# Minibinder design against a DUF4326 domain-containing protein

The target was a DUF4326 domain-containing protein from Alphaproteobacteria.

Target sequence: MTDHIGETTKKVIDLDALEQPRRVQLSRAKGWRMPENTVSVARPGRWGNPFKKIEAIESGYATEIDWQAFVVGCFRDWIGPSQSGRDWWQGPESDTRRRVFVEDMGALTGKNLACWCRLDQPCHADVLLELANSPAFLARNGKGEG

Starting binder: DEEILERVAQRLRRIARKLSRRGGDKRSRFAAYAAKRGEQLIRSSPAFRREFLRRISRDELDRLLAGSGEDDPIDEEGEERLLEVSREAARAA

Predicted starting complex, target first:
Amino acid sequence: MTDHIGETTKKVIDLDALEQPRRVQLSRAKGWRMPENTVSVARPGRWGNPFKKIEAIESGYATEIDWQAFVVGCFRDWIGPSQSGRDWWQGPESDTRRRVFVEDMGALTGKNLACWCRLDQPCHADVLLELANSPAFLARNGKGEG
Amino acid sequence: DEEILERVAQRLRRIARKLSRRGGDKRSRFAAYAAKRGEQLIRSSPAFRREFLRRISRDELDRLLAGSGEDDPIDEEGEERLLEVSREAARAA
Repeated sequence: MTDHIGETTKKVIDLDALEQPRRVQLSRAKGWRMPENTVSVARPGRWGNPFKKIEAIESGYATEIDWQAFVVGCFRDWIGPSQSGRDWWQGPESDTRRRVFVEDMGALTGKNLACWCRLDQPCHADVLLELANSPAFLARNGKGEG
Repeated sequence: DEEILERVAQRLRRIARKLSRRGGDKRSRFAAYAAKRGEQLIRSSPAFRREFLRRISRDELDRLLAGSGEDDPIDEEGEERLLEVSREAARAA
């Protein structure tokens, strides 16, 4: 054992320091459990990416190789703070679906976000981690300003 | 080369606006995003600009941009060609 004399690793590490929220990969493996302080953002739940793999591939604008990056790009621009970032999809359907995310995004603040995507691949959870932990975004968009 | 790439960027913006007005077609929605992303990358990424120009000749670009009338059926094929090149360039960059 290589621990320091007179100290415990936990005390030296400062157990009061909070780890930054991170992505978690969901698993059906026997024995796997959702970590504490973790919220699933996988489809079909309310936090699921509305830009779906199958539809993106069938459109001809994504492939089996790049579909994840493509739909995450769609999500990032669409959910972001700028109206011009989402001008490629306008109307009540878009506005209503985006509001589902933005109005309650504070519920994701400080939480790990779980999805089926492999951790070495893009996922809309990356975007949600960024926005849910951005006080500026929450203040600007989560209070109905827009 | 900056002049023709600016014309491509402006064309991609117009394609994105046109397709976004279709509203209910999910294919048009993805196409509109792809066009907008291509415009953004032309303006922001030297690597993307190089990969774009590697995949389409100046002569083909001149032809596609010259034939960009709003209601021309060839314009739809040219639009698809520009989006194809843009997507491939993004993958390579």

Nothing was measured in a lab; every structure and outcome here was computed.

## Round 1: R29V, K36W

In the binder's second helix, Arg29 lay against target Trp88 and Trp89 and paired with Glu93. Lys36 touched target Trp88, paired with Asp87 and hydrogen-bonded to the Ser84 backbone.

The predicted binding outlook was positive, and this variant became the parent, the design on which further mutations were made. Val29 kept both tryptophan contacts, while Trp36 spread across target Asp77, Ser84 and Trp88. Binder Ser20 also gained hydrogen bonds to target Gln90. Nonpolar packing probably outweighed the two lost salt bridges.

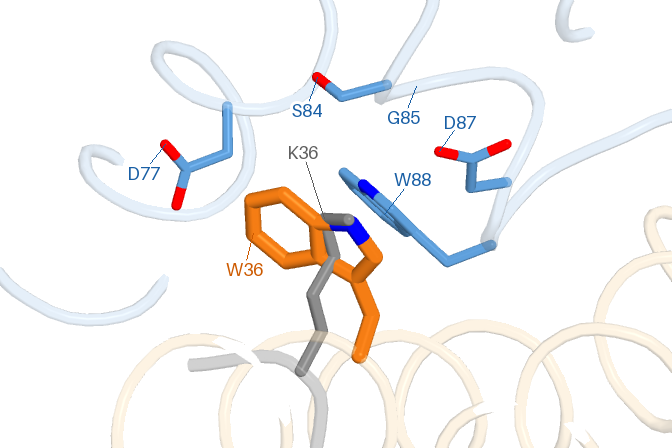
K36W with the old side chain in gray, the new one in orange and target residues, including Asp77, Ser84 and Trp88, in blue. The close-ups each come from a single predicted structure, whose polar contacts are dashed; the text follows the consensus of the predictions, so the two can differ.

## Round 2: S20A, R27N, V29R

Binder Ser20, in the first helix, touched target Trp88 and hydrogen-bonded to Gln90. Binder Arg27 contacted target Ser59 and the Glu58 backbone, and binder Val29 rested on the two tryptophans.

Set against the parent, the variant was a weaker predicted binder and was dropped. Arg29 recovered its salt bridge to target Glu93, but binder Lys26 lost its own. Ala20 lost target Gln90, and Asn27 lost Glu58. The missing hydrogen bonds may explain the decline.

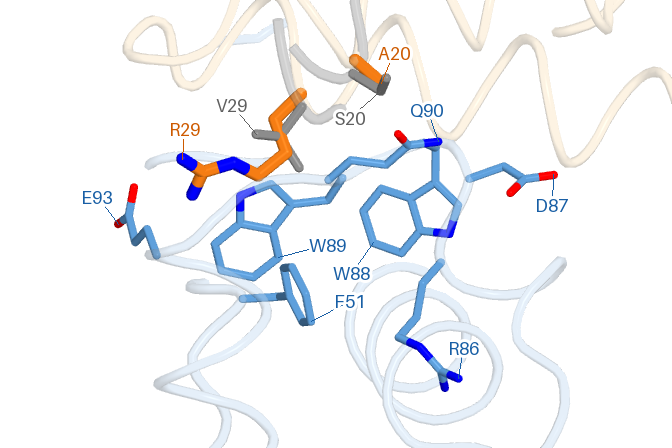
S20A and V29R near target Trp88, Trp89, Gln90 and Glu93.

## Round 3: R21W, F30Y, Y33G

Binder Arg21 only grazed target Gln90. In the second helix, Phe30 nestled among target Phe51, Glu55, Ala56, Ser59, Tyr61, Phe70 and Cys74. Binder Tyr33 touched target Phe70, Cys74 and Trp88 and hydrogen-bonded to Asp77 and the Gly73 backbone.

The prediction placed this variant far below the parent, with no reliable binding arrangement. Glycine removes the whole ring and destabilizes helices, making Y33G a plausible, though unisolated, cause.

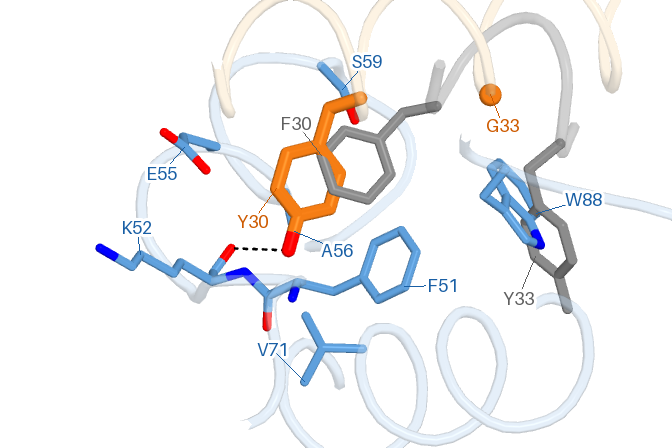
F30Y and Y33G with target Phe51, Glu55, Ser59 and Trp88.

## Round 4: S20T, K26R, A34M

Binder Ser20 contacted target Trp88 and Gln90. Binder Lys26 touched target Trp89 and formed salt bridges with Glu55 and Glu93, while binder Ala34 met only target Tyr61.

The computed outlook was neutral, so the parent stayed. Thr20 hydrogen-bonded to the backbone of target Asp87 and Trp88, Arg26 kept both salt bridges, and Met34 reached target Phe70. Binder Gly23 lost its bond to target Trp89, so gains and losses may have balanced.

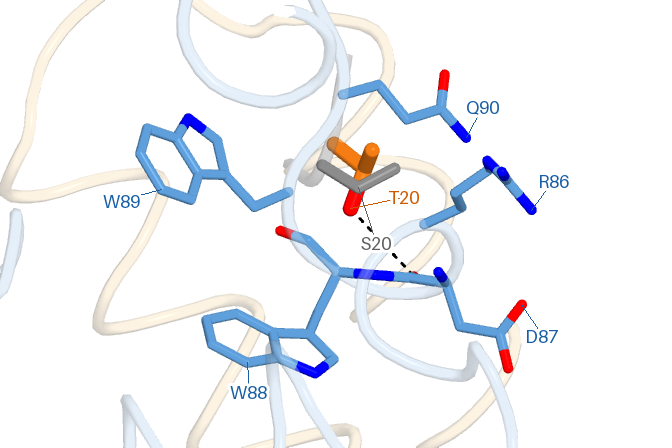
S20T beside target Asp87, Trp88 and Gln90.

## Round 5: G24N, A32S, A34V

Gly24 sat in a binder loop without lasting target contact. In the second helix, Ala32 touched target Trp88 and Ala34 touched target Tyr61.

This variant was predicted to bind more strongly and became the new parent. Asn24 still made no stable contact, but Ser32 hydrogen-bonded to the target's Trp88 backbone, and Val34 bridged target Tyr61 and Phe70. Arg87, in the binder's fifth helix, gained contacts with target Asp66, Phe70 and the Tyr61 backbone. Slightly larger side chains apparently improved the fit of both helices.

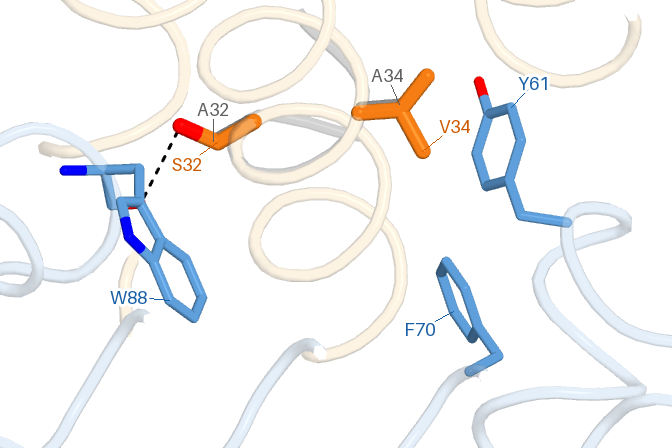
A34V and A32S with target Tyr61, Phe70 and Trp88.

## Round 6: K26P, W36H

Binder Lys26 touched target Glu55 and Trp89 and paired with Glu93. Binder Trp36 covered target Asp77, Ser84 and Trp88.

Predicted binding was level with the parent, which was retained. Pro26 kept only target Glu55, and His36 kept Ser84 and Trp88. Target Asp77 traded a hydrogen bond from binder Tyr33 for one from Gln40. The salt bridge at position 26 seemed dispensable, and a smaller ring appeared adequate at 36.

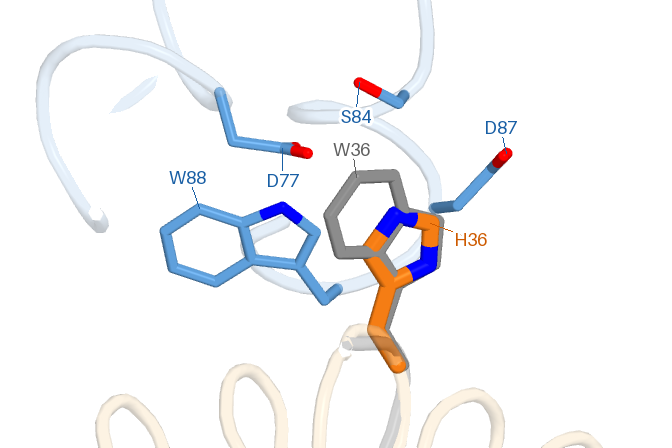
W36H near target Asp77, Ser84 and Trp88.

## Round 7: S32A, V34A

Binder Ser32 bonded to the target's Trp88 backbone, and binder Val34 touched target Tyr61 and Phe70. Both reverted to alanine, while Asn24 remained.

The predicted outlook was negative, and the parent stood. The hydrogen bond and the Phe70 contact disappeared, along with binder Arg87's gains from round 5. That round's benefit therefore probably came from Ser32, Val34 or both, rather than from Asn24.

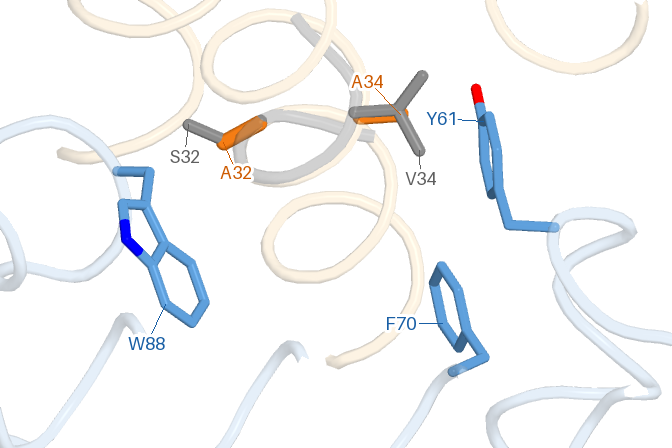
V34A and S32A with target Tyr61, Phe70 and Trp88.

## Round 8: S20R, K26Y, F30N

Binder Ser20 bonded to target Gln90, binder Lys26 paired with target Glu93, and binder Phe30 filled the pocket around target Phe51, Phe70 and Cys74.

The variant was a far weaker predicted binder than the parent, and no dependable complex emerged. A small polar amide would suit that largely nonpolar pocket poorly, although the bulky Arg20 or Tyr26 could also have contributed.

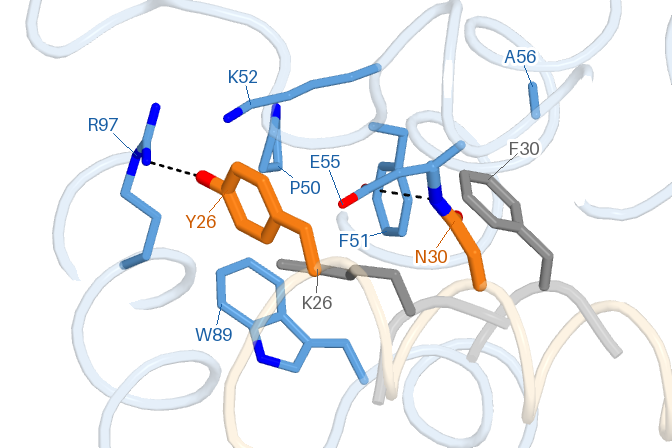
F30N and K26Y near target Phe51, Glu55 and Trp89.

## Round 9: F30E, A31L

Binder Phe30 occupied the same pocket, and its neighbor Ala31 rested against target Tyr61.

The computation put this variant far below the parent and left its placement uncertain. Burying a carboxylate near target Glu55 would probably be costly, and Leu31 may have crowded target Tyr61.

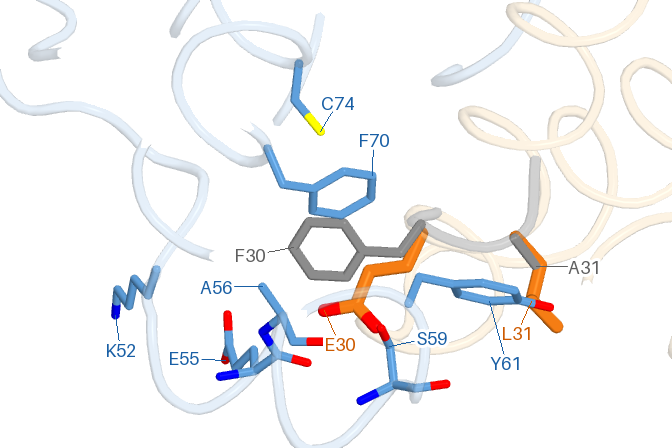
F30E and A31L, overlaid on the parent's pose, with target Glu55, Tyr61 and Phe70.

## Round 10: R27K, F30L, L83V

Binder Arg27 brushed target Ser59, and binder Phe30 filled its pocket. Leu83, in the binder's fifth helix, touched target Tyr61.

The modelled outlook was neutral, leaving the parent in place. Lys27 made no lasting contact, and Val83 kept target Tyr61. Leu30 touched only target Glu55, Ser59 and Tyr61. A nonpolar side chain may have sufficed without filling the pocket, though the contacts alone did not explain this tolerance.

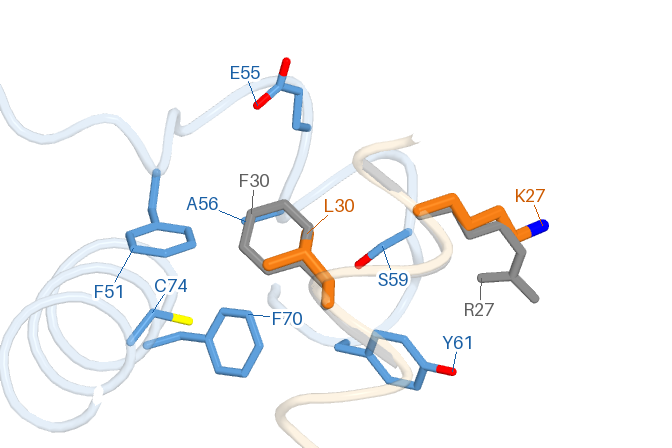
F30L and R27K with target Glu55, Ser59, Tyr61 and Phe70.

## Round 11: K26R, F30M, R87W

Binder Lys26 paired with target Glu93, and binder Phe30 sat in the pocket. Binder Arg87 touched target Tyr61 and Phe70, bonded to the Tyr61 backbone and paired with Asp66.

The variant was expected to bind more weakly than the parent and was discarded. Arg26 added polar contacts, and Met30 kept all but target Cys74. Trp87 lost the Asp66 salt bridge, while binder Leu83 and Arg91 lost contacts with target Tyr61. Since leucine had been tolerated at 30, disturbance of the fifth helix seemed the likelier cause.

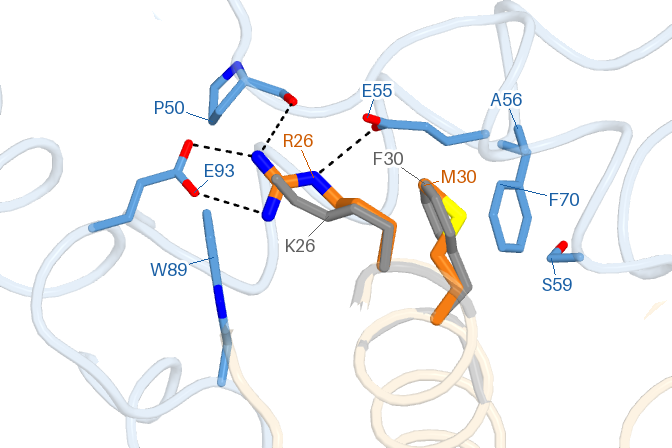
F30M and K26R near target Glu55, Phe70, Trp89 and Glu93.

## Round 12: G23E, F30Y, Y33R

The backbone of binder loop residue Gly23 bonded to target Trp89. Binder Phe30 filled the pocket, and binder Tyr33 spanned target Phe70, Gly73, Cys74, Asp77 and Trp88.

Predicted binding fell below the parent's, and the mutations were dropped. Glu23 kept the backbone bond, and Tyr30 kept the pocket contacts while bonding to the target's Lys52 backbone. Arg33 paired with target Asp77 but lost Phe70, and binder Ser20 loosened its hold on target Gln90. A salt bridge may have been a poor substitute for aromatic packing at 33.

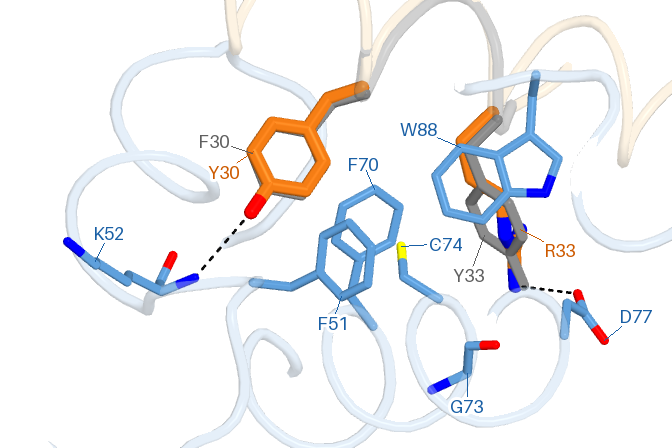
F30Y and Y33R with target Lys52, Phe70, Asp77 and Trp88.

## Round 13: A16D, S32P, W36L

Binder Ala16 just reached target Asp87. Binder Ser32 and Trp36 both lay against target Trp88, with Ser32 bonded to its backbone.

The predicted outlook was strongly negative, with no trustworthy pose, and the parent was kept. Proline probably disrupted the main binding helix. Asp16 may also have repelled target Asp87, and the effect of Leu36 could not be separated.

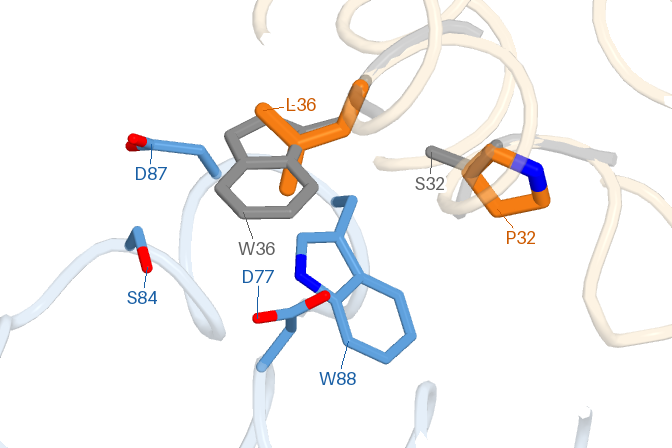
W36L and S32P, overlaid on the parent's pose, near target Asp77, Ser84 and Trp88.

## Round 14: W36R, R87E

Binder Trp36 covered target Asp77, Ser84 and Trp88, while binder Arg87 engaged target Tyr61, Asp66 and Phe70.

Against the parent, this was a weaker predicted binder and was set aside. Arg36 paired with target Asp87 and kept Trp88, but binder Tyr33 lost its hydrogen bonds. Binder Glu87 placed a negative charge near target Asp66. Repulsion and reduced packing could both have contributed.

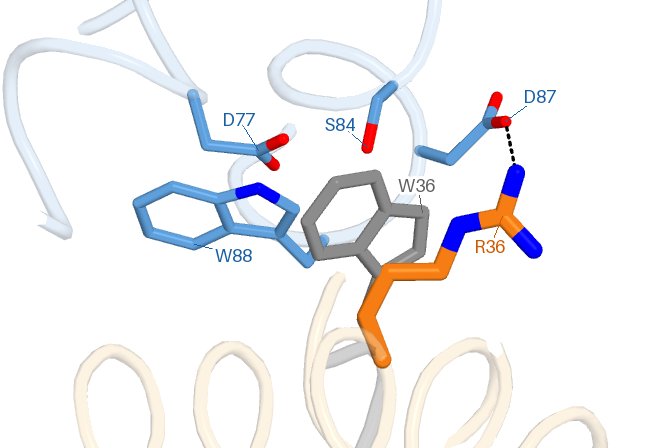
W36R beside target Asp77, Ser84, Asp87 and Trp88.

## Round 15: K26R, F30L

Binder Lys26 contacted target Glu55, Trp89 and Glu93, and binder Phe30 occupied the pocket.

The prediction put the variant level with the parent, which stayed. Arg26 paired with both glutamates but approached target Arg97, perhaps offsetting the gain. Leu30 touched target Phe51, Glu55 and Tyr61, again suggesting that this position did not require a ring.

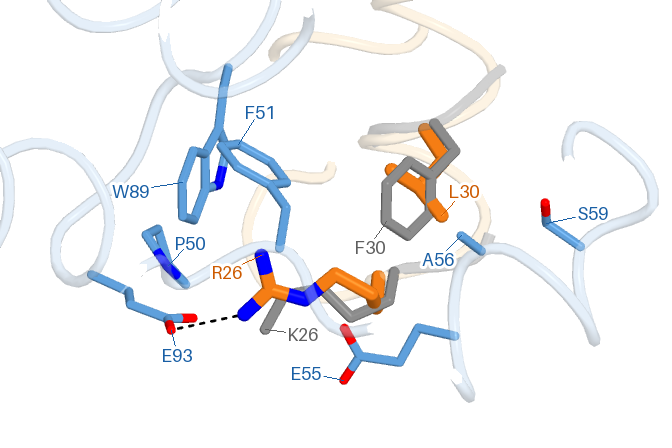
F30L and K26R near target Phe51, Glu55, Trp89 and Glu93.

## Round 16: S20A, Y33H, R87K

Binder Ser20 bonded to target Gln90, and binder Tyr33 to target Gly73 and Asp77. Binder Arg87 bonded to target Tyr61 and Asp66. Both Tyr33 and Arg87 also touched target Phe70.

The computed outlook was negative, so the parent remained. Ala20 lost one hydrogen bond to target Gln90, and His33 kept Asp77 but lost Phe70 and Gly73. Lys87 merely touched target Tyr61, suggesting that positive charge alone could not reproduce arginine's contacts. Any of these losses could have mattered.

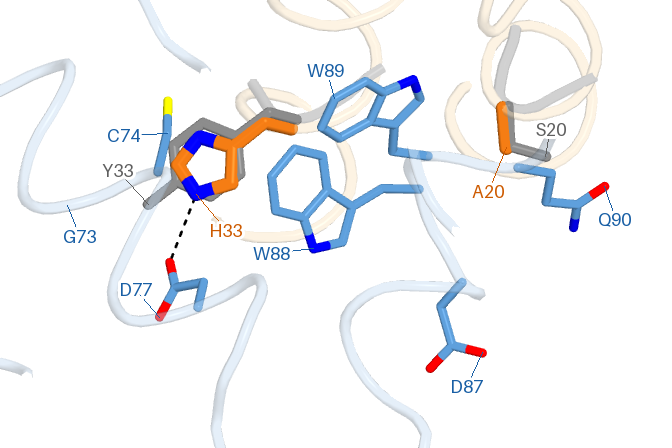
Y33H and S20A with target Gly73, Asp77, Trp88 and Gln90.

## Round 17: S20Q, R27N, F30Q

Binder Ser20 contacted target Trp88 and Gln90, binder Arg27 skimmed target Ser59, and binder Phe30 filled the pocket.

The variant was predicted to bind far more weakly than the parent and could not be placed reliably. As with asparagine and glutamate, a polar residue replacing the ring at 30 was the leading suspect, though Gln20 may also have fitted poorly.

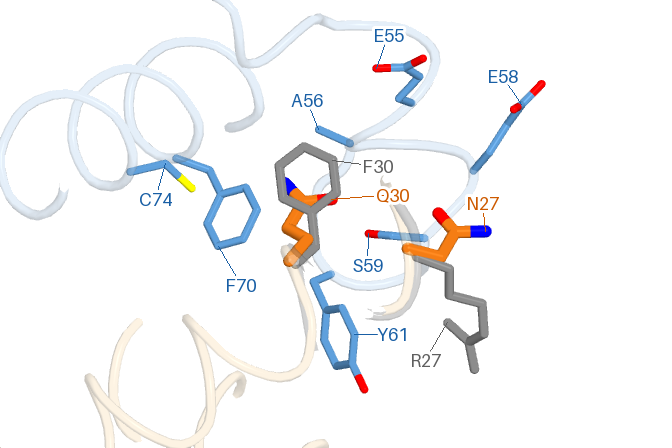
F30Q and R27N, overlaid on the parent's pose, with target Glu55, Ser59 and Phe70.

## Round 18: A16S, K26R

Binder Ala16 made marginal contact with target Asp87, and binder Lys26 touched target Glu55, Trp89 and Glu93.

Predicted binding matched the parent's, and neither mutation was kept. Ser16 only brushed target Asp87 and Trp88. Arg26 again gained a salt bridge to target Glu55 while nearing Arg97. Both positions appeared peripheral.

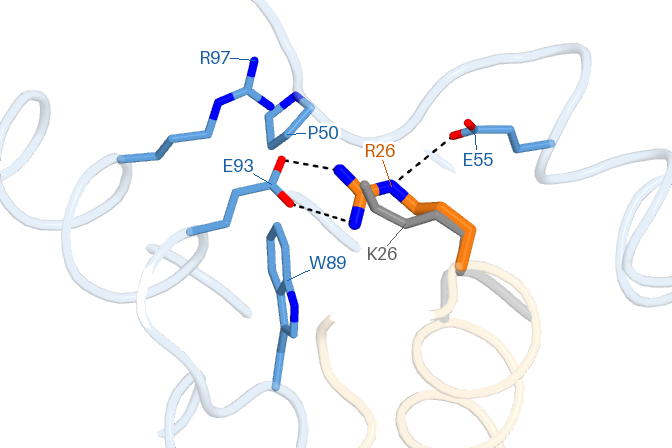
K26R among target Glu55, Trp89, Glu93 and Arg97.

## The best design

The round 5 variant, carrying G24N, R29V, A32S, A34V and K36W, was the best overall. Its modelled interface was confident, and its predicted binding was far better than the starting design's.

Final binder: DEEILERVAQRLRRIARKLSRRGNDKRSVFASYVAWRGEQLIRSSPAFRREFLRRISRDELDRLLAGSGEDDPIDEEGEERLLEVSREAARAA

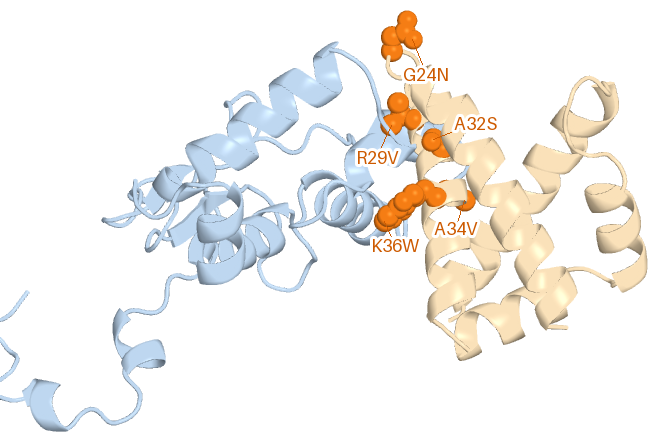
The whole final complex, with the target pale blue, the binder pale orange and side chains that differ from the start as orange spheres.

## What this target wants

The predictions favored a central binder helix spanning the target's aromatic residues. Binder position 30 suited phenylalanine or leucine, and position 33 suited tyrosine, which combined packing on target Phe70 and Trp88 with hydrogen bonds to Gly73 and Asp77. Around target Trp88, the favored binder residues were Val29, Ser32 and a ring at 36, either tryptophan or histidine. Binder Val34 fitted against target Tyr61 and Phe70.

At the flanks, the predictions favored a small hydroxyl side chain at binder position 20, near target Gln90, and arginine at binder position 87, facing target Tyr61 and Asp66. Binder positions 16, 26 and 27 tolerated some variation, and extra salt bridges at 26 brought no predicted gain.

The predictions argued against amides or acids at binder position 30, replacing binder Tyr33 or Arg87, and proline in the middle of the binding helix. Because mutations always came in groups, these preferences remain inferences from recurring patterns and modelled contacts.